The target is a DUF281 domain-containing protein from Caenorhabditis japonica.

Target sequence: MHSLIEFFILTCLLASTEQCLKTLPPEEIYITSTTIMFETTTVNLCNDCDIEEIIQDQGGNKVVPNDIRNELEDGCIKTYVQCYNEDLYGCLFVKLYAESGENTEQIGNFVTTSADGVLNCDKDGTYFSGNVKNIRTIYCIFNGCKHNR

Starting binder, 82 residues: SMKIEVGGKVFEVDVEYAEELGMNYTFLAVRPAGEPDDDENFDPVLVVEIGPDTITLYSDAFNRLSKEEQIELAKEAIKRLQ

The two are predicted to dock like this:
């Protein structure tokens, strides 16, 4: 009872559609109908982004964002991040950067003391921000700052 | 450093240089003139970032300058730099 019924119920509930129950004609689905099921069904992974996967410590002057908040918007993850350090002052700039493939771009908004960004989770389960897609890494740069001792 | 007056207020502007993403920028850090009375006076109220093809203005988090003041300060500071 556990293995088949639990798996079937869980799959249908997670899909949040009745199509998995309605699209299973018993005899033809499994070989001759595979092209219909396999090719026309796409999974929306916009709820599968994990901010921890892109904030890993990069070393050097690349700082992990220090304030992170997740929300759901229309069932998709939306993550707010901030670059702020109360021990630093007088900074020339504070900026949030995103790496996408081999490119690095500044994202979000910034003022002289902090930067913030909004990351949206795409259908393929990757973060994007504005036109910056498939974000693999984000980090803060604090430049020209003085440090409290 | 240079001193600039806008709207009856006097500001000190420091010229600083920094690299960002492999490119060199000139920064004009604008602070209120006078003796600092707390840590807020160490933070610029406006920074003008001068790149090869762009000039960008960004303000402090407290909105101590109106947009008009920021633009006027930036124009005057850039003129004096040249």
């Amino acid at each position: 009872m556990h293995s088949l019924i639990e798996f079937f119920i869980l799959t249908c509930l997670l899909a949040s559609t009745e199509q998995c129950l309605k699209t299973l004609p018993p005899e033809e689905i499994y070989i001759t109908s595979t092209t219909i099921m396999f090719e026309t069904t796409t999974v929306n992974l916009c709820n599968d982004c994990d901010i921890e996967e892109i904030i890993q410590d990069q070393g050097g002057n690349k700082v992990v964002p220090n304030d992170i908040r997740n929300e759901l918007e229309d069932g998709c993850i939306k993550t707010y991040v901030q670059c702020y350090n109360e021990d630093l002052y007088g900074c020339l700039f504070v900026k949030l950067y995103a790496e996408s493939g081999e490119n690095t771009e500044q994202i979000g908004n910034f003022v002289t003391t902090s930067a913030d960004g909004v990351l949206n989770c795409d259908k393929d389960g990757t973060y994007f921000s504005g036109n910056v897609k498939n974000i693999r890494t984000i980090y803060c740069i604090f430049n020209g700052c003085k440090h409290n001792r | 450093s240079m001193k600039i007056e806008v709207g009856g207020k006097v500001f000190e502007v420091d010229v600083e240089y920094a690299e960002e993403l492999g490119m060199n920028y000139t920064f004009l850090a604008v602070r209120p003139a006078g003796e600092p009375d707390d840590d807020e006076n160490f933070d610029p109220v406006l920074v003008v970032e001068i790149g090869p093809d762009t000039i960008t203005l960004y303000s402090d988090a407290f909105n101590r300058l109106s947009k008009e003041e920021q633009i006027e300060l930036a124009k005057e500071a850039i003129k004096r730099l040249q």

The structures and binding outcomes described here all come from a computer model that predicts them; none has been measured in a laboratory.

## Design 1: E16Y/F27R/A61Y

Starting from the original binder, which serves as the first running best, this design combines E16Y on strand 2, F27R on strand 3 and A61Y in a loop. Predicted binding is much weaker, so none of the three is kept. In the running best, E16 packs on the target's L92, F27 packs on L92 and F93, and A61 only grazes V111 and T113. With the replacements, the model no longer places the binder reliably, so no new contacts can be read. One plausible contributor is F27R, which puts a positive charge where an aromatic ring had met two hydrophobic target residues, but the three changes are not separated.

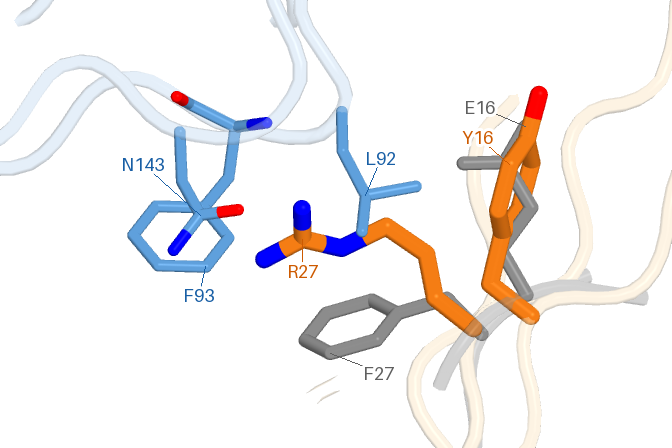
Replacements F27R and E16Y near the target's L92, F93 and N143, with the old side chains in gray, the new ones in orange and the target's residues in blue. Throughout, dashed lines are the polar contacts of just the one model drawn; a bond that most other predictions lack is treated as absent in the text.

## Design 2: L21Y/F42L/P44S

Three loop positions change here: L21Y, F42L and P44S. Together they are predicted to impair binding severely, and the starting binder remains the running best. There, L21 packs on the target's Y97 and T104, F42 packs on Y89, and the backbone of P44 hydrogen-bonds to T112. The altered binder has no dependable predicted placement, so the fate of these contacts is unknown. Tyrosine is larger than leucine and carries a polar hydroxyl, which may suit the L21 site poorly, though either of the other replacements could also be responsible.

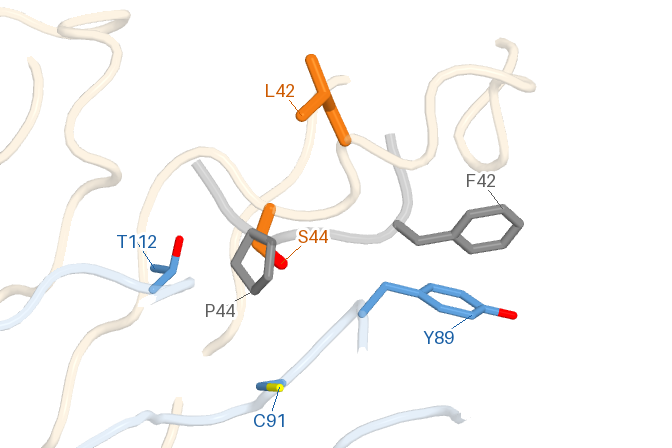
Replacements P44S and F42L, drawn on the earlier design's pose, with the target's Y89, C91 and T112.

## Design 3: E16I/E19K/S59H

This design pairs two strand 2 replacements, E16I and E19K, with S59H in a loop. The predicted effect is strongly negative, and all three are dropped. Before the change, E16 packs on the target's L92, E19 makes only slight contact with N143, and S59 shares a backbone-to-backbone hydrogen bond with T112. Afterwards the model cannot settle on where the binder sits. Isoleucine might look like a natural partner for L92, yet it brings no predicted benefit in this combination. Histidine's extra bulk at position 59 may disturb the loop, but that is only an inference.

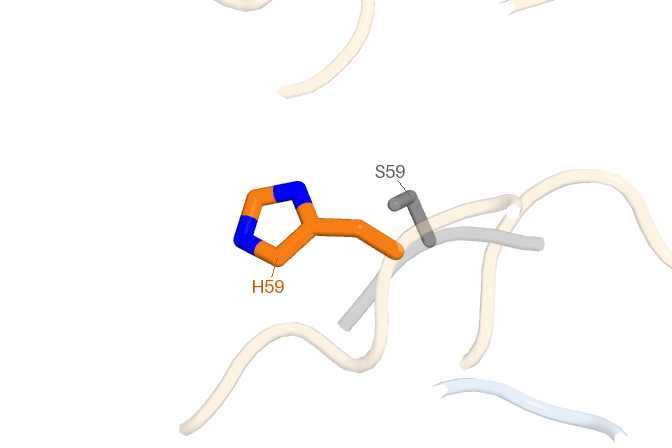
Replacement S59H, drawn on the earlier design's pose, where no target residue is close enough to be shown.

## Design 4: E20D/D43P/A61Q

The replacements are E20D on strand 2, with D43P and A61Q in loops. Predicted binding is much weaker, and the starting binder still stands. Its E20 is busy: it packs on the target's K95 and Y97, forms a salt bridge with K95 and hydrogen-bonds to Y97. The side chain of D43 hydrogen-bonds to the backbone of G90 and packs on T113, while A61 lightly touches V111 and T113. No trustworthy arrangement emerges for the new residues. Proline has no polar side chain with which to replace D43's hydrogen bond, a likely cost, while aspartate keeps E20's charge on a shorter side chain.

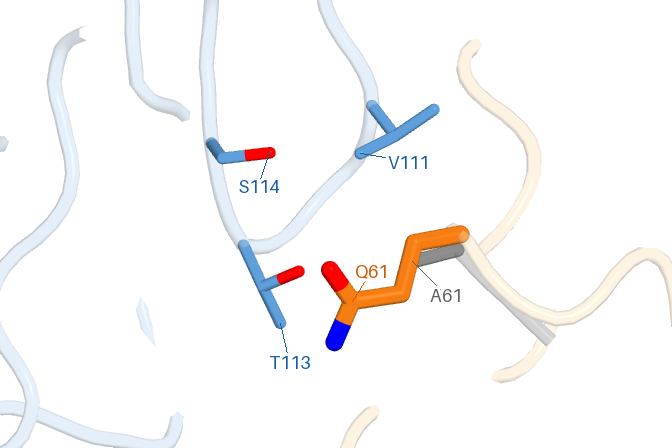
Replacement A61Q, drawn on the earlier design's pose, with the target's V111, T113 and S114.

## Design 5: M23E/F42L/E49Q

Here M23E on strand 3 joins F42L in a loop and E49Q on strand 4. The trio is predicted to improve binding, and this design becomes the running best, carrying all three forward. The contacts do not make the gain obvious. Position 23 has no steady target contact before or after. F42 had packed on the target's Y89, whereas L42 touches Y89 and G90 only lightly. E49 had formed a salt bridge with K95, and Q49 replaces it with a hydrogen bond to the same lysine. Glutamine is uncharged but still polar, so it can keep a link to K95; which replacement drives the improvement remains open.

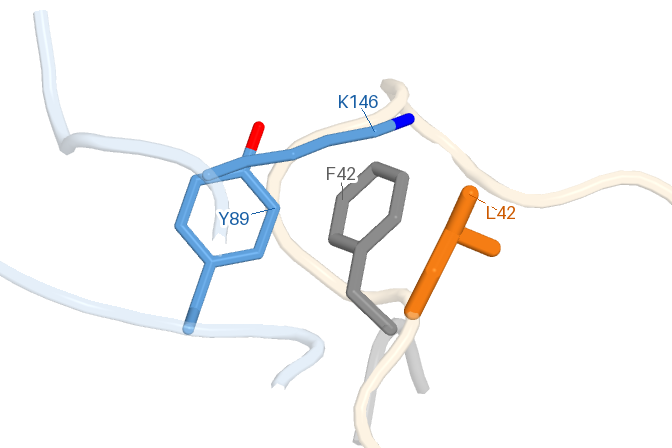
Replacement F42L beside the target's Y89 and K146.

## Design 6: E16L/N41V/S59H

This design places E16L on strand 2 alongside two loop replacements, N41V and S59H. It is predicted to diminish binding greatly, so the running best does not change. That binder's E16 packs on the target's L92, its S59 shares a backbone-to-backbone hydrogen bond with T112, and its N41 has no lasting target contact. With the new residues, the predicted position of the binder is too uncertain to interpret. As with isoleucine earlier, a greasy side chain at position 16 comes with a poor prediction, but S59H is present both times, so the two effects cannot be told apart.

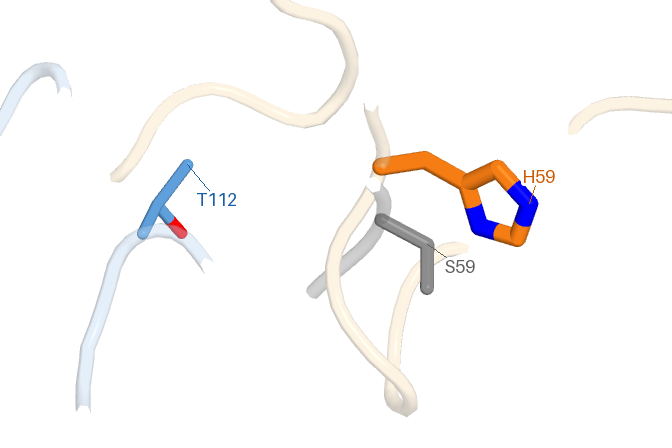
Replacement S59H near the target's T112.

## Design 7: E19L/L21I

Two nearby replacements are tested, E19L on strand 2 and L21I in the loop that follows. Predicted binding is weaker, and neither is retained. L19 loses the slight contacts that E19 made with the target's F93 and N143. I21 still packs on Y97 and T104, just as L21 did. Elsewhere, E20 no longer packs on K95, and the backbone hydrogen bonds from P44 and S59 to T112 disappear. In partial exchange, R31 hydrogen-bonds to the backbone of G90, P44 packs on T112 and Y58 packs on L92. Leucine and isoleucine differ in shape rather than size or polarity, so a subtle change of fit is possible.

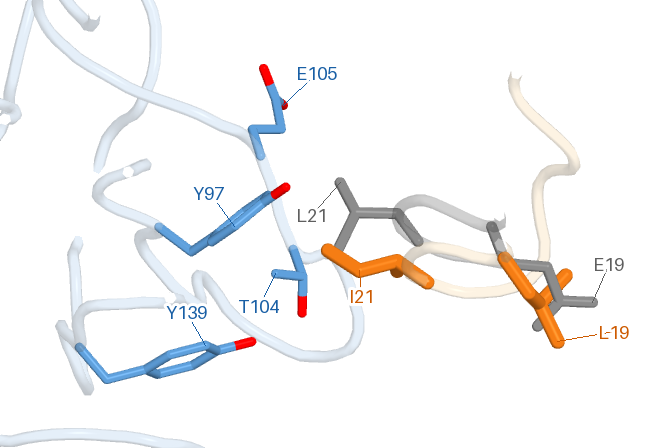
Replacements L21I and E19L with the target's Y97, T104, E105 and Y139.

## Design 8: M2F/Y58I

M2F on strand 1 is combined with Y58I on strand 5. The predicted effect is positive and large, and both replacements enter the running best. Position 2 has no steady contact with the target before or after, so any contribution from F2 would be indirect. Y58 packed on the target's F93 and F110; I58 keeps F110, gives up F93, and gains V111 and T112. The backbone hydrogen bond from P44 to T112 is lost. A compact hydrophobic side chain may suit the V111 side of this patch better than a large ring with a hydroxyl, but the split between the two replacements is unknown.

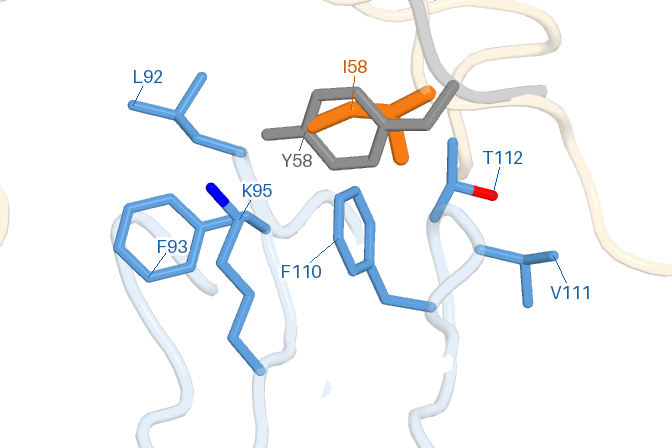
Replacement Y58I with the target's L92, F93, K95, F110, V111 and T112.

## Design 9: E20Y/R31K/L42W

The replacements are E20Y on strand 2, R31K on strand 3 and L42W in a loop. Predicted binding is much weaker, and the previous design stays in place. In it, E20 packs on the target's F93, K95 and Y97, pairs its charge with K95 and hydrogen-bonds to Y97. R31 sits near K146, which has the same charge, and L42 packs on Y89. The model gives no secure position for the altered binder. Tyrosine cannot supply the negative charge that E20 offers K95, a reasonable suspect, while R31K leaves the like charges in place.

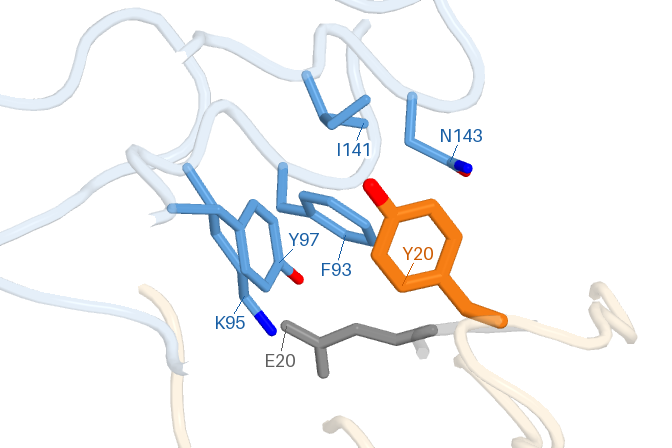
Replacement E20Y with the target's F93, K95, Y97, I141 and N143.

## Design 10: L21T/Q49E

L21T changes a loop, and Q49E restores the original glutamate on strand 4. Together they are predicted to impair binding by a wide margin, so L21 and Q49 remain. T21 still packs on the target's Y97 but loses T104. E49 exchanges Q49's hydrogen bond to K95 for a salt bridge. Recovering that charge pair does not rescue the prediction. Threonine is smaller and more polar than leucine, which fits its reduced packing, although Q49E may also contribute.

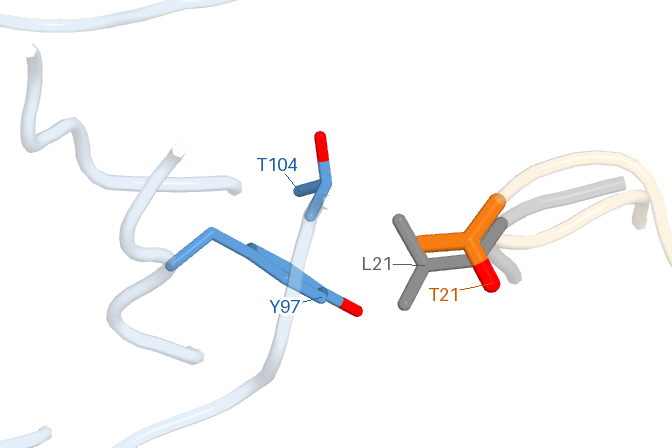
Replacement L21T with the target's Y97 and T104.

## Design 11: F2M/D43N

F2M returns strand 1 to its original residue, while D43N alters a loop. The predicted effect is strongly negative, and neither replacement is adopted. Position 2 again has no steady target contact. N43 keeps its side-chain hydrogen bond to the backbone of the target's G90 but no longer packs on T113. The whole binder also shifts: S59 loses its backbone hydrogen bond with T112, while P44 and V47 come to pack on T112. R31 moves away from K146 and hydrogen-bonds to the backbone of G90. Losing phenylalanine's aromatic bulk may matter within the binder itself, but the contacts cannot confirm it.

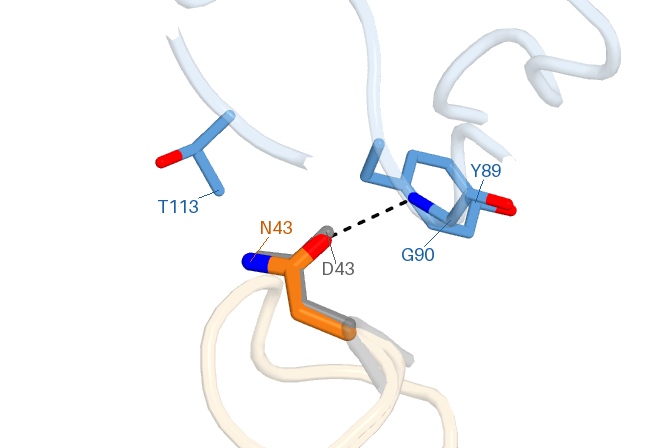
Replacement D43N with the target's Y89, G90 and T113.

## Design 12: L21I/D60Q

This design makes two loop replacements, L21I and D60Q. Predicted binding is weaker, and the running best is unaltered. I21 packs on the target's Y97 and T104 as L21 does, and Q60 has the same faint contact with V111 and T112 as D60. The one recorded loss is E20's packing on F93. Isoleucine's different branching might slightly disturb neighboring strand 2, but D60Q also removes a charge, and the contacts do not decide between them.

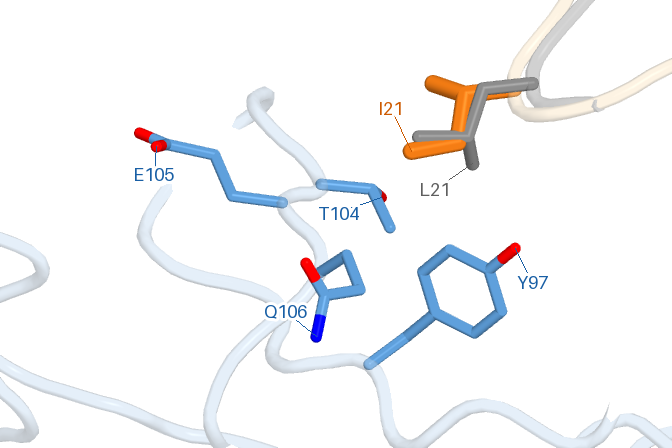
Replacement L21I with the target's Y97, T104, E105 and Q106.

## Design 13: D43N/V47I

D43N appears again, now with V47I on strand 4. The pair is predicted to boost binding, and both replacements are carried forward in a new running best. N43 retains the side-chain hydrogen bond to the backbone of the target's G90 and packs on Y89 as well as T113. I47 keeps V47's packing on L92 and adds T112. Nearby, A61 gains a backbone hydrogen bond to T112 and packs on T113, as does F62. R31 is no longer close to K146, though P44 loses its packing on G90. Isoleucine's slightly larger hydrophobic side chain plausibly accounts for the added reach at position 47.

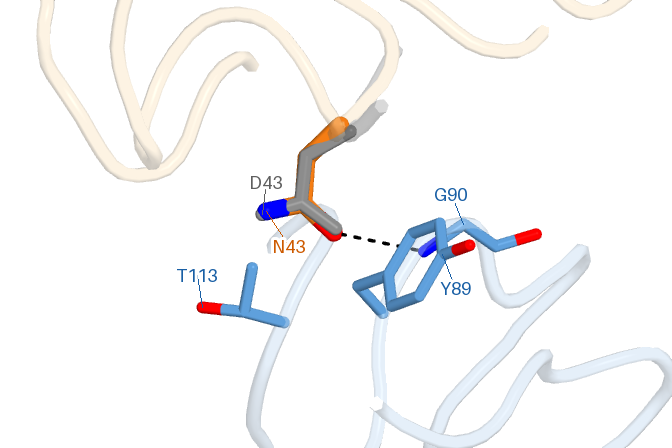
Replacement D43N, in the design that also carries V47I, with the target's Y89, G90 and T113.

## Design 14: E16Q/E19R

Both replacements, E16Q and E19R, lie on strand 2. They are predicted to diminish binding, so the two glutamates stay. Q16 still packs on the target's L92, and R19 brushes F93 and N143 just as E19 did. The listed contacts therefore offer no explanation. What does change is charge: one negative charge disappears and another becomes positive, which may be unfavorable here.

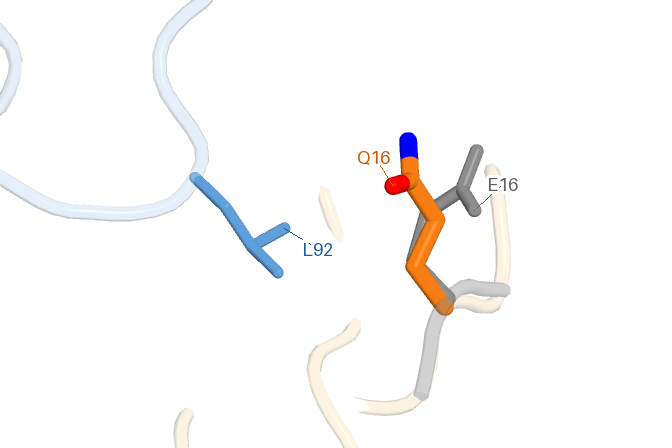
Replacement E16Q with the target's L92.

## Design 15: E20L/I47Y/Q49D

E20L on strand 2 is joined by I47Y and Q49D, both on strand 4. Predicted binding is much weaker, and all three are set aside. The running best has E20 paired with the target's K95 and hydrogen-bonded to Y97, I47 packed on L92 and T112, and Q49 hydrogen-bonded to K95. For the altered binder, the model offers no placement worth trusting. Leucine can neither pair with K95's charge nor hydrogen-bond through its side chain, a likely handicap, but the other two changes may add to it.

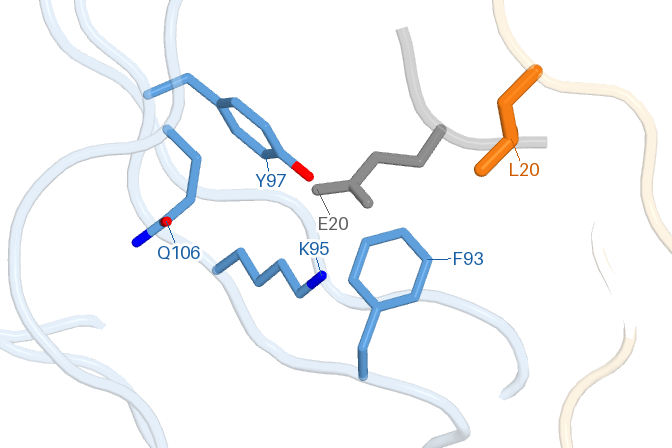
Replacement E20L, drawn on the earlier design's pose, with the target's F93, K95, Y97 and Q106.

## Design 16: I47T/F62W

I47T on strand 4 is tried with F62W in a loop. The predicted effect is negative and large, leaving I47 and F62 in the running best. T47 packs on the target's L92 and gains a side-chain hydrogen bond to its backbone, but loses T112. W62 still packs on T113. Around them, A61 loses its contacts with V111 and T113 and its backbone hydrogen bond to T112, and R31 returns to the neighborhood of K146 while hydrogen-bonding to the backbone of G90. P44 regains packing on G90. Threonine's smaller hydrophobic surface may cost more than its new hydrogen bond returns.

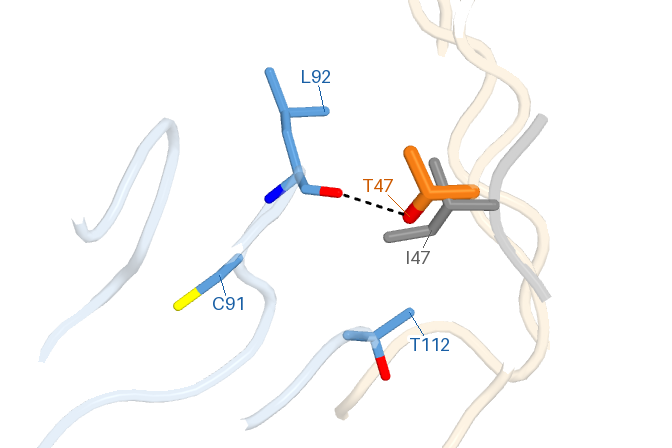
Replacement I47T with the target's C91, L92 and T112.

## Design 17: E16F/L21F/Q49E

E16F on strand 2, L21F in a loop and Q49E on strand 4 are combined. Predicted binding is much weaker, and none is accepted. The running best's E16 packs on the target's L92, L21 packs on Y97 and T104, and Q49 hydrogen-bonds to K95. The new binder's location is left unresolved, so its contacts cannot be compared. Phenylalanine is bulkier than leucine and may crowd position 21, but the design does not isolate that effect.

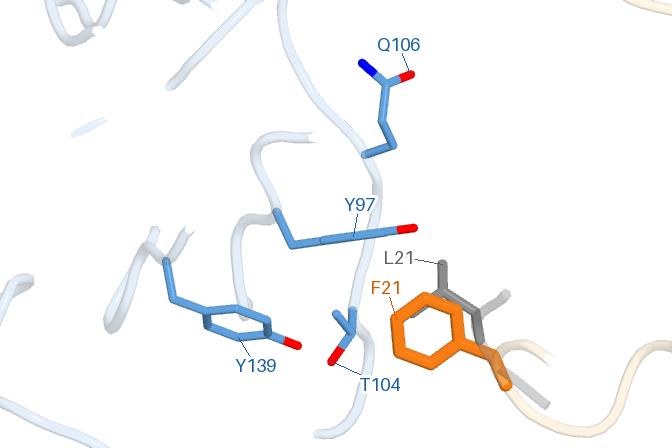
Replacement L21F with the target's Y97, T104, Q106 and Y139.

## The overall best

The design that introduced D43N/V47I is the overall best, and its binding is predicted to be much stronger than the starting binder's. It differs from the start by M2F, M23E, F42L, D43N, V47I, E49Q and Y58I.

Final binder sequence: SFKIEVGGKVFEVDVEYAEELGENYTFLAVRPAGEPDDDENLNPVLIVQIGPDTITLISDAFNRLSKEEQIELAKEAIKRLQ

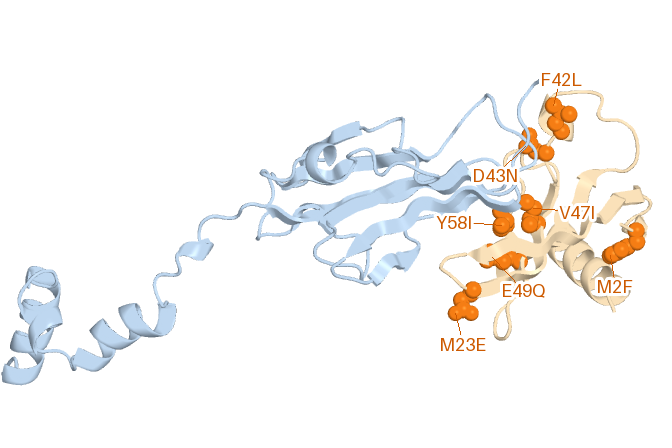
The whole final complex, with the target in pale blue, the binder in pale orange and the side chains that differ from the start as orange spheres.

## What this target wants from a binder

The predictions favor a polar anchor beside a hydrophobic patch. At position 20, glutamate meets the target's K95 and Y97; aspartate, tyrosine and leucine all appear in much weaker designs, so both charge and length may matter. Position 49 also reaches K95, and glutamine is the better supported choice, since designs restoring glutamate or introducing aspartate fare badly, always with other changes present.

Around L92, F110, V111 and T112, compact hydrophobic side chains look best: isoleucine at 47 and 58, with F27 packing on L92 and F93. Leucine at 21 suits Y97 and T104 better than any replacement tried, including isoleucine, which keeps both contacts. At 43, asparagine can hold the backbone of G90, though its outcome depends on its companions.

Glutamate at 16 is worth keeping. Hydrophobic, aromatic and glutamine replacements all accompany weaker predictions, even though its only listed contact is with L92. It is also prudent to avoid histidine at 59, where the backbone bonds to T112, and larger side chains at 61. Phenylalanine at 2 seems helpful without touching the target. Because every design combined several replacements, these remain leads to test one at a time, not settled rules.